Researcher: This site mixes greasy side chains with charged and polar ones, mostly on helices, so a binder has to cover the first kind without leaving the others short of partners. The target is a putative lipoprotein from Leptonema, possibly just one domain of it, and the binder is a nanobody.

Target sequence: MARILVLAILTLLFTACHDPVEQKCLKICDKVVQCAASDQGAELQTRVRISCMDGCTIHQADILECYNENMECETLGKCMFNAIMSQY

Starting nanobody: QVQLVESGGGLVQAGGSLRLSCAASGRTAFINQIGWFRQAPGKEREIVGAINIGSGSTYYADSVRGRVTISRDYAQNTVYLQMNSLKPEDTAVYYCAALVFFVRPLDLRPSEFYYWGQGTQVTVSS

A model of the two together, with the target as the first chain:
């Protein structure tokens, strides 16, 4: 009983400690794929998503200065470009 | 989606110059880089050069270094390839291509580019 309850609590605590950076980046990058690659096959869409996640998890603070979830695709593109791509 | 249209190809004598244009339209805000490629008959498509849209940094293949310049016009979403001192070996179909949303450019291989123009023929006569 007590060991099973402790394991259940630890499991709940582990799942409740999601990485909020990753969760926000997942949503942002879903939209990036829809805007940038929706006319491409699944292989290329996956590559865009992976590249977006890599950049977003590193540069999220800069992205969040311009990002909102209601952005149009063109504005999202400028936001992502300024936050991530212009630093190369 | 992104559309790319090349123009400016043609017949030119060896030692001459030619400027190619790549006009981009559609969702151009997601373009990270524009690359110029060429394909001669019976050969694989090879990179000529590329420009990073954000930084303006350029890359040129060794076979054309010193003879080509890539530039852009932000207002018209157009990238140019200026080619000088043309040789018969430069005869090929030239393509522009767009790398869409790429945060760590590792290679400039054709497989890394999502959108391609239809190509423009360049023929350099002796």
């Amino acid at each position: 009983m007590a060991r099973i309850l402790v394991l259940a609590i630890l499991t709940l605590l582990f799942t409740a400690c999601h990485d909020p950076v990753e969760q926000k980046c997942l949503k942002i990058c879903d939209k990036v794929v829809q805007c940038a690659a929706s006319d491409q096959g699944a292989e290329l869409q996956t590559r865009v998503r992976i590249s977006c996640m890599d950049g977003c998890t590193i540069h999220q603070a800069d992205i969040l200065e311009c990002y909102n979830e209601n952005m149009e695709c063109e504005t999202l593109g400028k936001c992502m470009f300024n936050a991530i791509m212009s630093q190369y | 989606q992104v559309q790319l249209v090349e123009s400016g190809g043609g017949l030119v004598q060896a030692g001459g110059s030619l400027r190619l244009s790549c006009a981009a339209s559609g969702r151009t805000a997601f373009i990270n880089q524009i690359g110029w490629f060429r394909q001669a008959p019976g050969k694989e498509r090879e990179i000529v050069g590329a420009i990073n849209i954000g930084s303006g940094s350029t890359y040129y293949a060794d076979s054309v270094r010193g003879r080509v310049t890539i530039s852009r016009d932000y207002a018209q979403n157009t990238v140019y390839l200026q080619m000088n001192s043309l040789k018969p070996e430069d005869t090929a179909v030239y393509y522009c291509a767009a790398l869409v949303f790429f945060v760590r450019p590792l290679d400039l291989r054709p497989s890394e580019f999502y959108y391609w123009g239809q190509g423009t023929q360049v023929t350099v006569s002796s």

How does the binder sit on it?

Modeller: The structures and binding effects are all computed, not measured, and may be mistaken. Numbering runs sequentially along each chain, with no antibody scheme. In the binder's CDR1, F30 lies against target V32, C35, A36, L76 and G77. In CDR2, I53 rests on target F81. CDR3 reaches the target's stretch from A36 to C52, as well as M80 and M85. The starting design is the current lead until a mutant outranks it.

Researcher: What happens with F101V, R104V and Y114H, all in CDR3?

Modeller: Predicted affinity is lower. In the current lead, binder F101 nestles among target V32, V48, C52, M80 and M85, R104 grazes target Y88, and Y114 lies on target L44. The mutant has no reliable placement, so its contacts are unknown. Smaller side chains may cover too little, but no single change can be blamed.

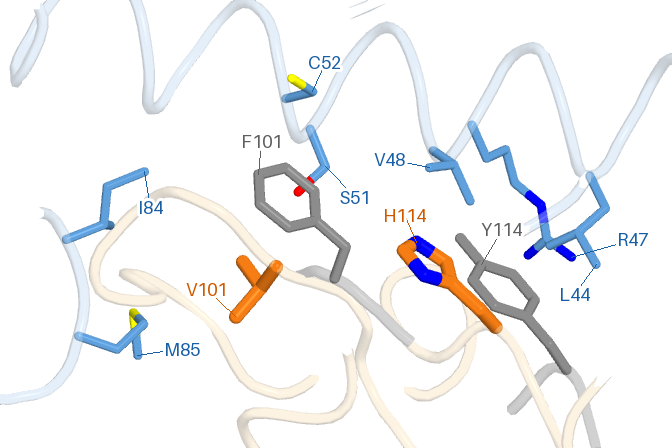
F101V and Y114H near target L44, V48, C52 and M85, with old side chains gray, new ones orange and target residues blue. The close-ups each come from a single predicted structure, whose polar contacts are dashed; the text follows the consensus of the predictions, so the two can differ.

Researcher: And S55G in CDR2 with Y114K?

Modeller: This pair also gives lower predicted affinity. Binder G55 makes a backbone hydrogen bond with target Y88, which serine only brushed. K114 still lies on target L44 but brings a positive charge near target R47, and binder Y115 loses its bond to the backbone of target A36. Charge repulsion may contribute.

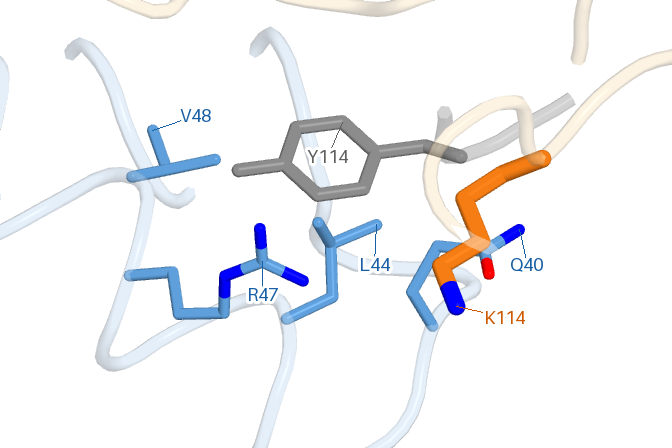
Y114K beside target Q40, L44, R47 and V48.

Researcher: What about N32F in CDR1 and G54L in CDR2?

Modeller: The mutant comes out with lower predicted affinity. Binder N32 rested on target M85, and G54 just reached target F81. Those hydrophobic neighbours might seem to invite larger side chains, yet the mutant cannot be positioned with confidence. Crowding or a distorted loop could be responsible.

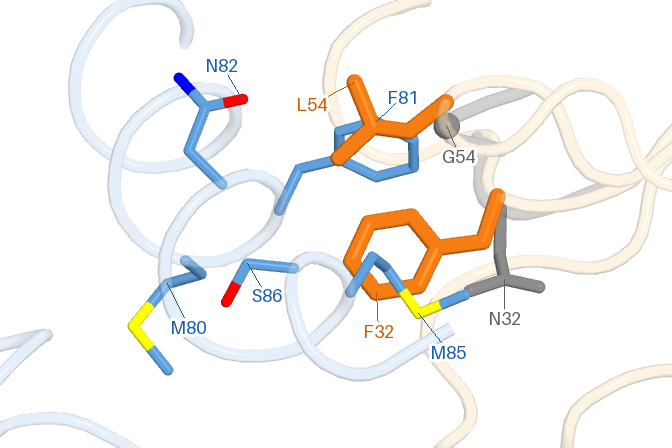
N32F and G54L near target F81, N82 and M85.

Researcher: How do R27G in CDR1 and I53Y fare?

Modeller: Affinity is predicted to be lower. Binder R27 hydrogen-bonded to the backbone of target Q34 and C35 and lay against C35 and C73, which glycine has no side chain to do. Tyrosine also adds bulk where I53 met target F81. The resulting pose is uncertain, and the two effects cannot be separated.

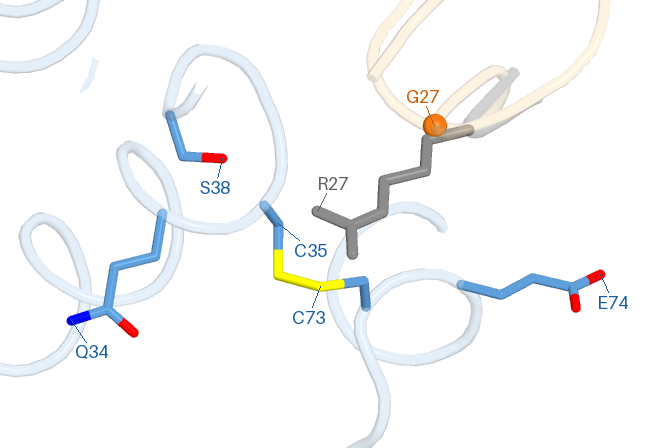
R27G near target Q34, C35 and C73.

Researcher: What does Y115T in CDR3 do alone?

Modeller: It lowers the predicted affinity. Binder Y115 hydrogen-bonds to target D39 and the backbone of A36 while leaning on D39 and Q40. Threonine keeps a hydroxyl but is probably too short to deliver it there, and no dependable pose emerges.

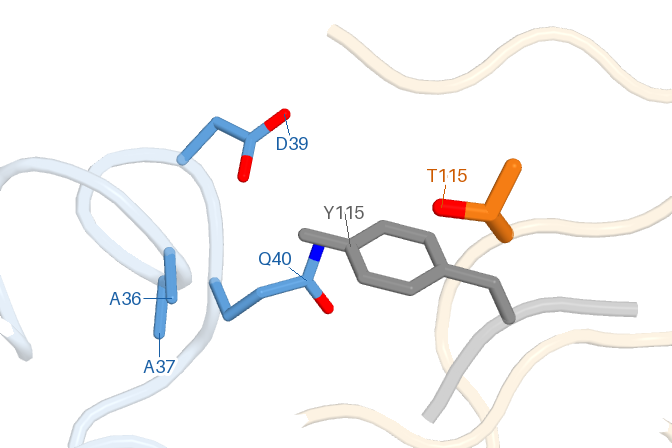
Y115T beside target A36, D39 and Q40.

Researcher: What of F102I with V103L, both in CDR3?

Modeller: Predicted affinity is much higher. Binder F102 only skimmed target S51 and M85, and V103 only S51. Now I102 settles against target R47 and V48, while L103 contacts S51, I84, M85 and Y88 and hydrogen-bonds to S51 through its backbone. The aliphatic pair seems to fit between the helices better, though the credit is shared. Both changes go into the current lead.

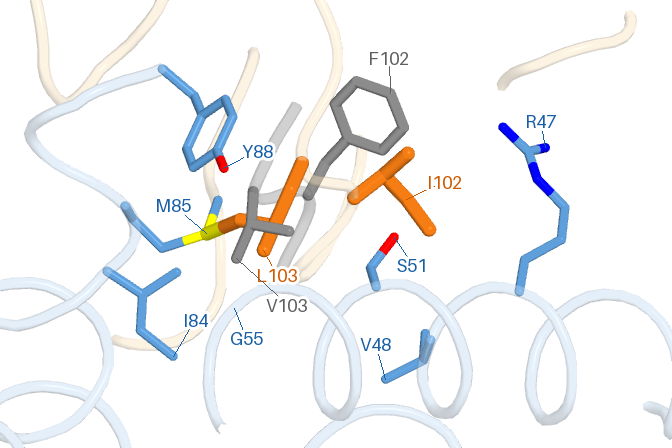
F102I and V103L among target R47, V48, S51, I84, M85 and Y88.

Researcher: On that background, what does Y114I do?

Modeller: Much lower affinity is predicted. In the current lead, binder Y114 hydrogen-bonds to target E43 and R47 and lies on L44. Isoleucine meets only target Q40, and binder F101 and I102 lose their contacts with target V48 and R47, respectively. New backbone bonds elsewhere apparently do not compensate.

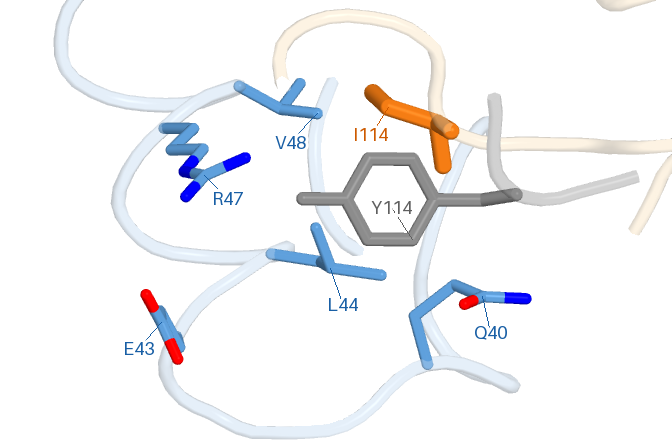
Y114I near target Q40, E43, L44 and R47.

Researcher: And Y114L?

Modeller: Here too, predicted affinity is far lower. Leucine keeps the contact with target L44, and it leans on Q40 and bonds to it through the backbone. The tyrosine's bonds to target E43 and R47 are gone, however, which suggests that hydrophobic contact alone is insufficient.

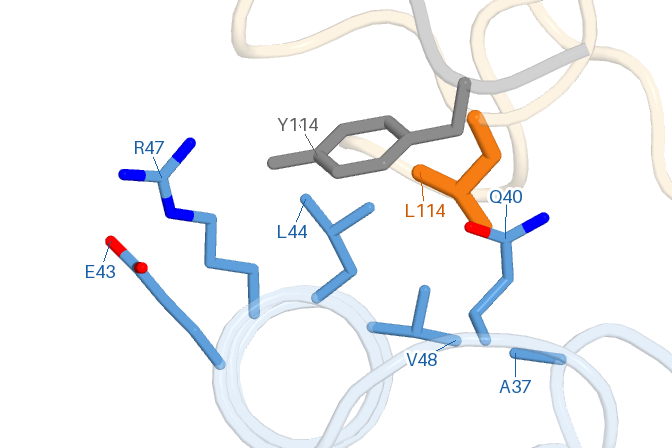
Y114L near target Q40, E43, L44 and R47.

Researcher: How about I31Y in CDR1?

Modeller: The prediction is for much lower affinity. Isoleucine and tyrosine both make only glancing contact with target F81, and binder A29 loses touch with target E74. These contacts do not explain so large a drop.

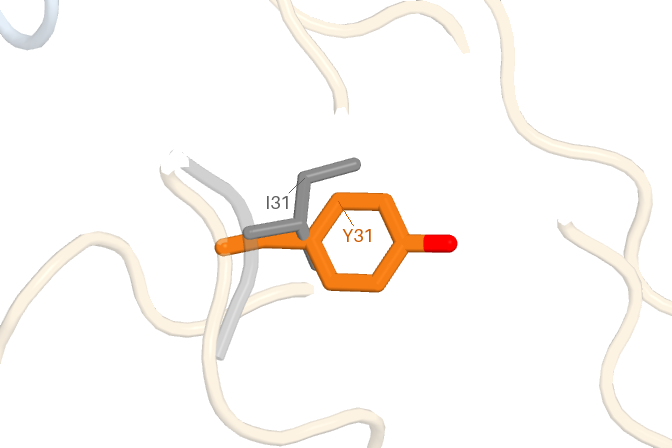
I31Y, with no target residue close enough to be drawn.

Researcher: What if I31R is combined with V100M and Y114K in CDR3?

Modeller: Predicted affinity ends up far lower. Binder I31 was marginal to the interface, V100 sat against the small target A36, and Y114 bonded to target E43 and R47. Methionine may be too long and lysine a poor substitute for tyrosine, but without a trustworthy pose these remain guesses.

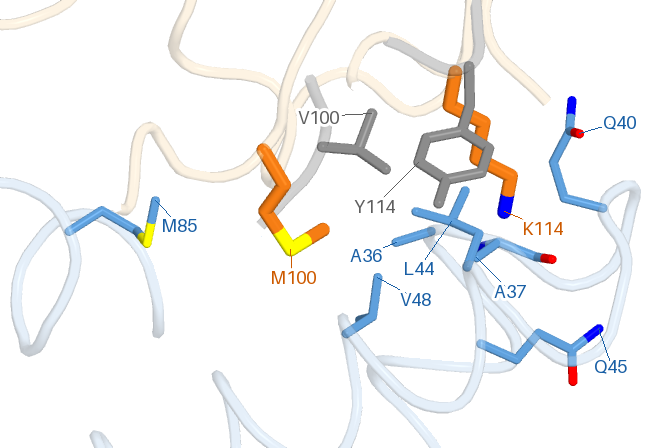
Y114K and V100M, laid onto the earlier design's pose, near target A36, Q40 and L44.

Researcher: What does N52R in CDR2 do?

Modeller: It gives higher predicted affinity and is carried into the current lead. Binder N52 hydrogen-bonded to the backbone of target Y88, whereas arginine lies against that residue. Y88 ends the target sequence, so a positive charge may suit its carboxylate, though no salt bridge appears. Binder Y114 loses its bond to target R47, so that bond seems dispensable.

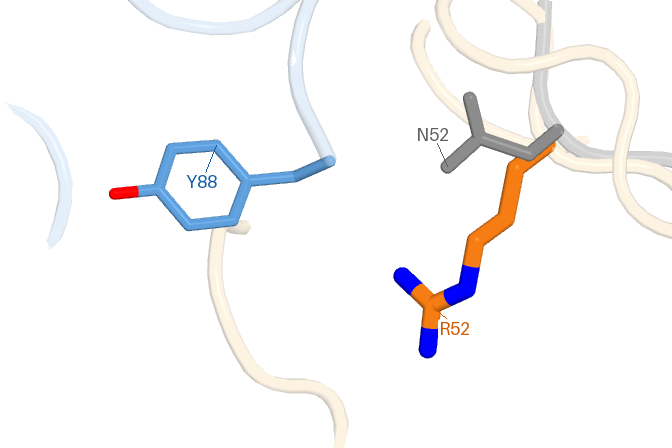
N52R beside target Y88.

Researcher: And F101Y together with Y115L?

Modeller: Their predicted affinity is much lower. Binder F101 occupied a hydrophobic pocket of target V32, V48, C52, M80, I84 and M85, where an added hydroxyl could be hard to satisfy. Leucine cannot reproduce the side-chain bonds from Y115 to target A36 and D39. Either could matter, and the mutant's placement is unresolved.

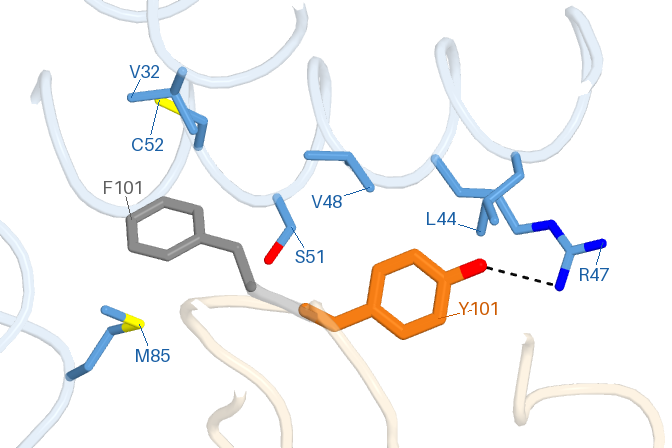
F101Y among target V32, V48, C52 and M85.

Researcher: What about N32S with P105D and D107N in CDR3?

Modeller: Affinity is predicted to be higher, and all three join the current lead. Binder S32 has only a light touch on target M85, where asparagine rested. Position 105 has no persistent contact before or after, and N107 newly brushes target R47. Binder R104 gains contact with target Y88 as R52 loses it. The contacts offer no clear explanation, although loop shape may play a part.

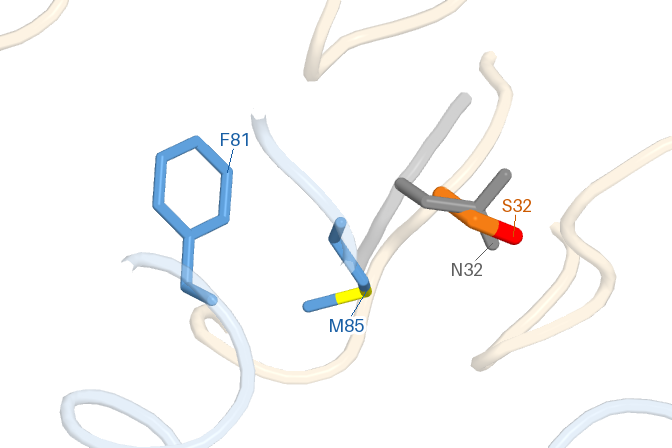
N32S near target F81 and M85.

Researcher: What does F101G do by itself?

Modeller: Predicted affinity is far lower. The binder's ring lay against target V32, C52, M80 and M85, with its backbone bonded to S51. Glycine merely grazes target V48 and M85, and binder Y114 and Y115 lose bonds to target Q40 and A36. The ring probably both fills the pocket and steadies CDR3.

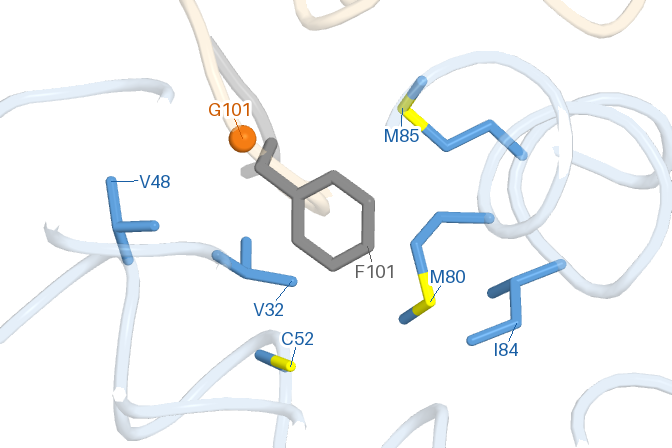
F101G among target V32, V48, C52, M80 and M85.

Researcher: And Y114D?

Modeller: Lower affinity is predicted for this mutant. Binder Y114 now lies on target Q40 and L44, bonding to E43 and, through its backbone, to Q40. Aspartate keeps only the L44 contact and forms no salt bridge with target R47. Like the other replacements, it seems unable to match tyrosine's combination of reach, ring surface and hydroxyl.

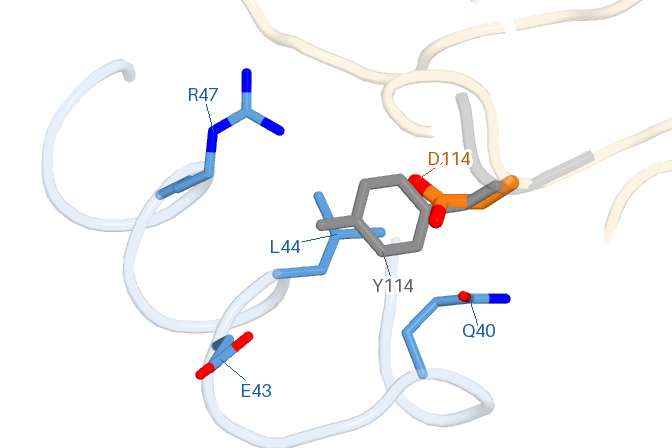
Y114D near target Q40, E43, L44 and R47.

Researcher: How do S32T and S55T compare?

Modeller: Predicted affinity is about the same, so the current lead stays. Binder T32 makes firmer contact with target M85. T55 trades serine's bond to the backbone of target Y88 for contact with Q87 and Y88, and binder R52 picks up a bond to that backbone. The gains and losses may simply balance.

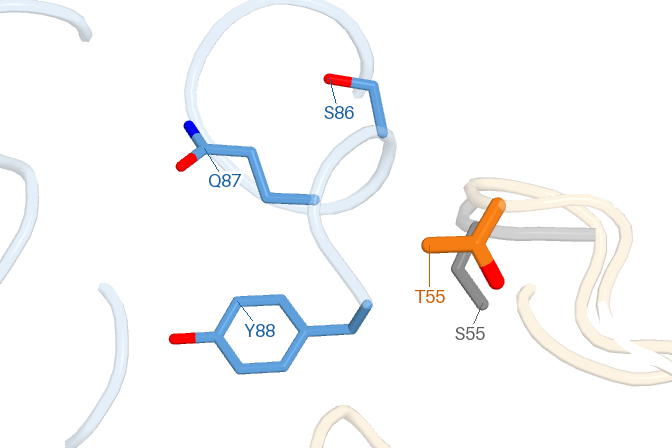
S55T beside target S86, Q87 and Y88.

Researcher: What happens with A29L in CDR1 and F101N?

Modeller: The result is much lower predicted affinity. Binder L29 keeps alanine's contact with target G77 and adds K78. N101 hydrogen-bonds to target S51 but gives up the ring's hydrophobic contacts, while binder I102 leaves target R47 and V48, and L103 leaves I84. Given F101G, the emptied pocket is the likelier cause, though A29L is not tested alone.

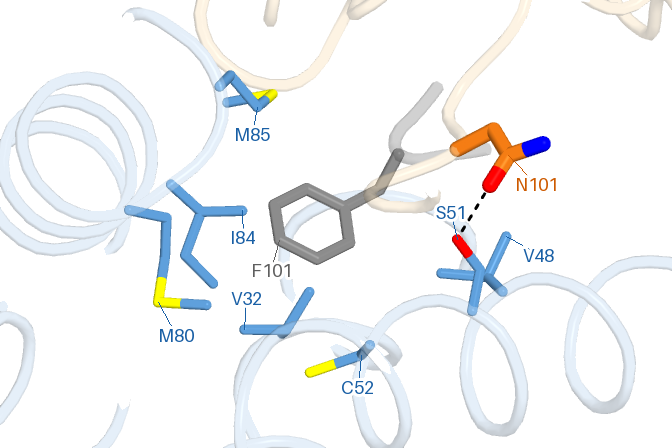
F101N among target V32, S51, C52, M80 and M85.

Researcher: What about I31L, G54R and I102V?

Modeller: Together they lower the predicted affinity. Binder position 31 stays peripheral. R54 bonds to target N82 and rests on M85, where glycine made only fleeting contacts. The shorter V102 keeps target R47 but loses V48, and binder F101 loses target M85. The new contacts may come at the expense of the fit in CDR3.

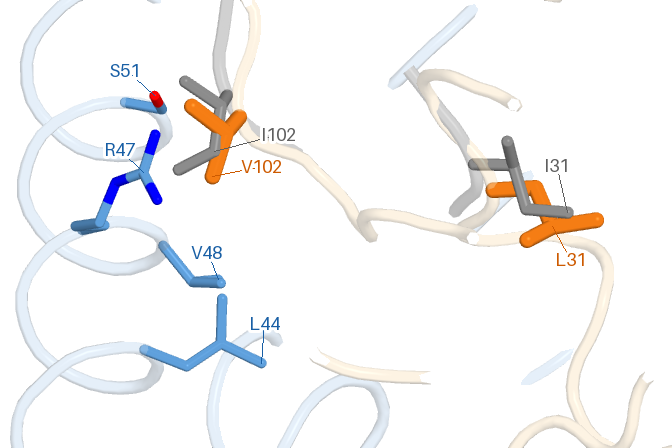
I102V and I31L, with target L44, R47, V48 and S51.

Researcher: And I31V, S55Y and I102L?

Modeller: Predicted affinity is lower for this combination. Binder V31 loses even isoleucine's faint contact with target M85. Y55 leans on target Y88 in place of serine's hydrogen bond, and L102 keeps both target R47 and V48. Binder R104 loses its salt bridge to target D54. The lost polar contacts may matter, but no change is isolated.

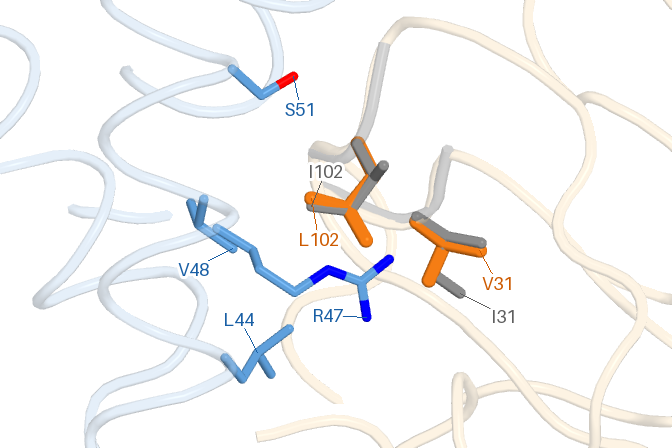
I102L and I31V, with target L44, R47, V48 and S51.

Researcher: Which design is best overall?

Modeller: It is the one carrying N32S, N52R, F102I, V103L, P105D and D107N. Its predicted affinity is much higher than that of the starting design, and its interface is modelled with confidence.

Final nanobody: QVQLVESGGGLVQAGGSLRLSCAASGRTAFISQIGWFRQAPGKEREIVGAIRIGSGSTYYADSVRGRVTISRDYAQNTVYLQMNSLKPEDTAVYYCAALVFILRDLNLRPSEFYYWGQGTQVTVSS

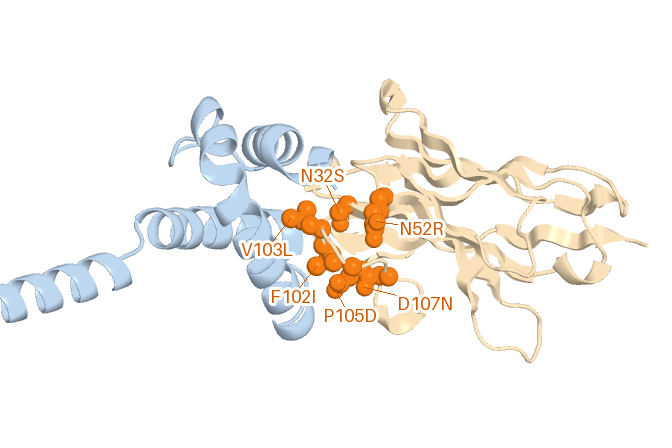
The whole final complex, with the target pale blue, the binder pale orange and side chains that differ from the start as orange spheres.

Researcher: So what does this target want from a binder?

Modeller: The predictions favor a hydrophobic CDR3 core with polar contacts around it. Binder F101 supplies a nonpolar ring for the pocket of target V32, C52, M80 and M85. The aliphatic pair I102 and L103 covers target R47, V48, I84, M85 and Y88, and the backbone of F101 and L103 bonds to target S51. Beside them, binder R104 pairs with target D54.

Tyrosine is favored at binder positions 114 and 115, where the rings lie along target D39, Q40 and L44 and hydrogen bonds reach E43, D39 and the A36 backbone. Arginine is preferred to asparagine at binder position 52, although its contact with target Y88 comes and goes. Binder R27, F30 and I53 hold their places around target C35, G77 and F81, but none is tested alone.

The predictions argue against a small or polar residue at binder position 101, against the tested replacements of either tyrosine, and against tyrosine at 31. Extra bulk at binder positions 32, 54 and 55 brings no predicted gain in the combinations tried, so a new contact there is worth weighing against what CDR3 may lose.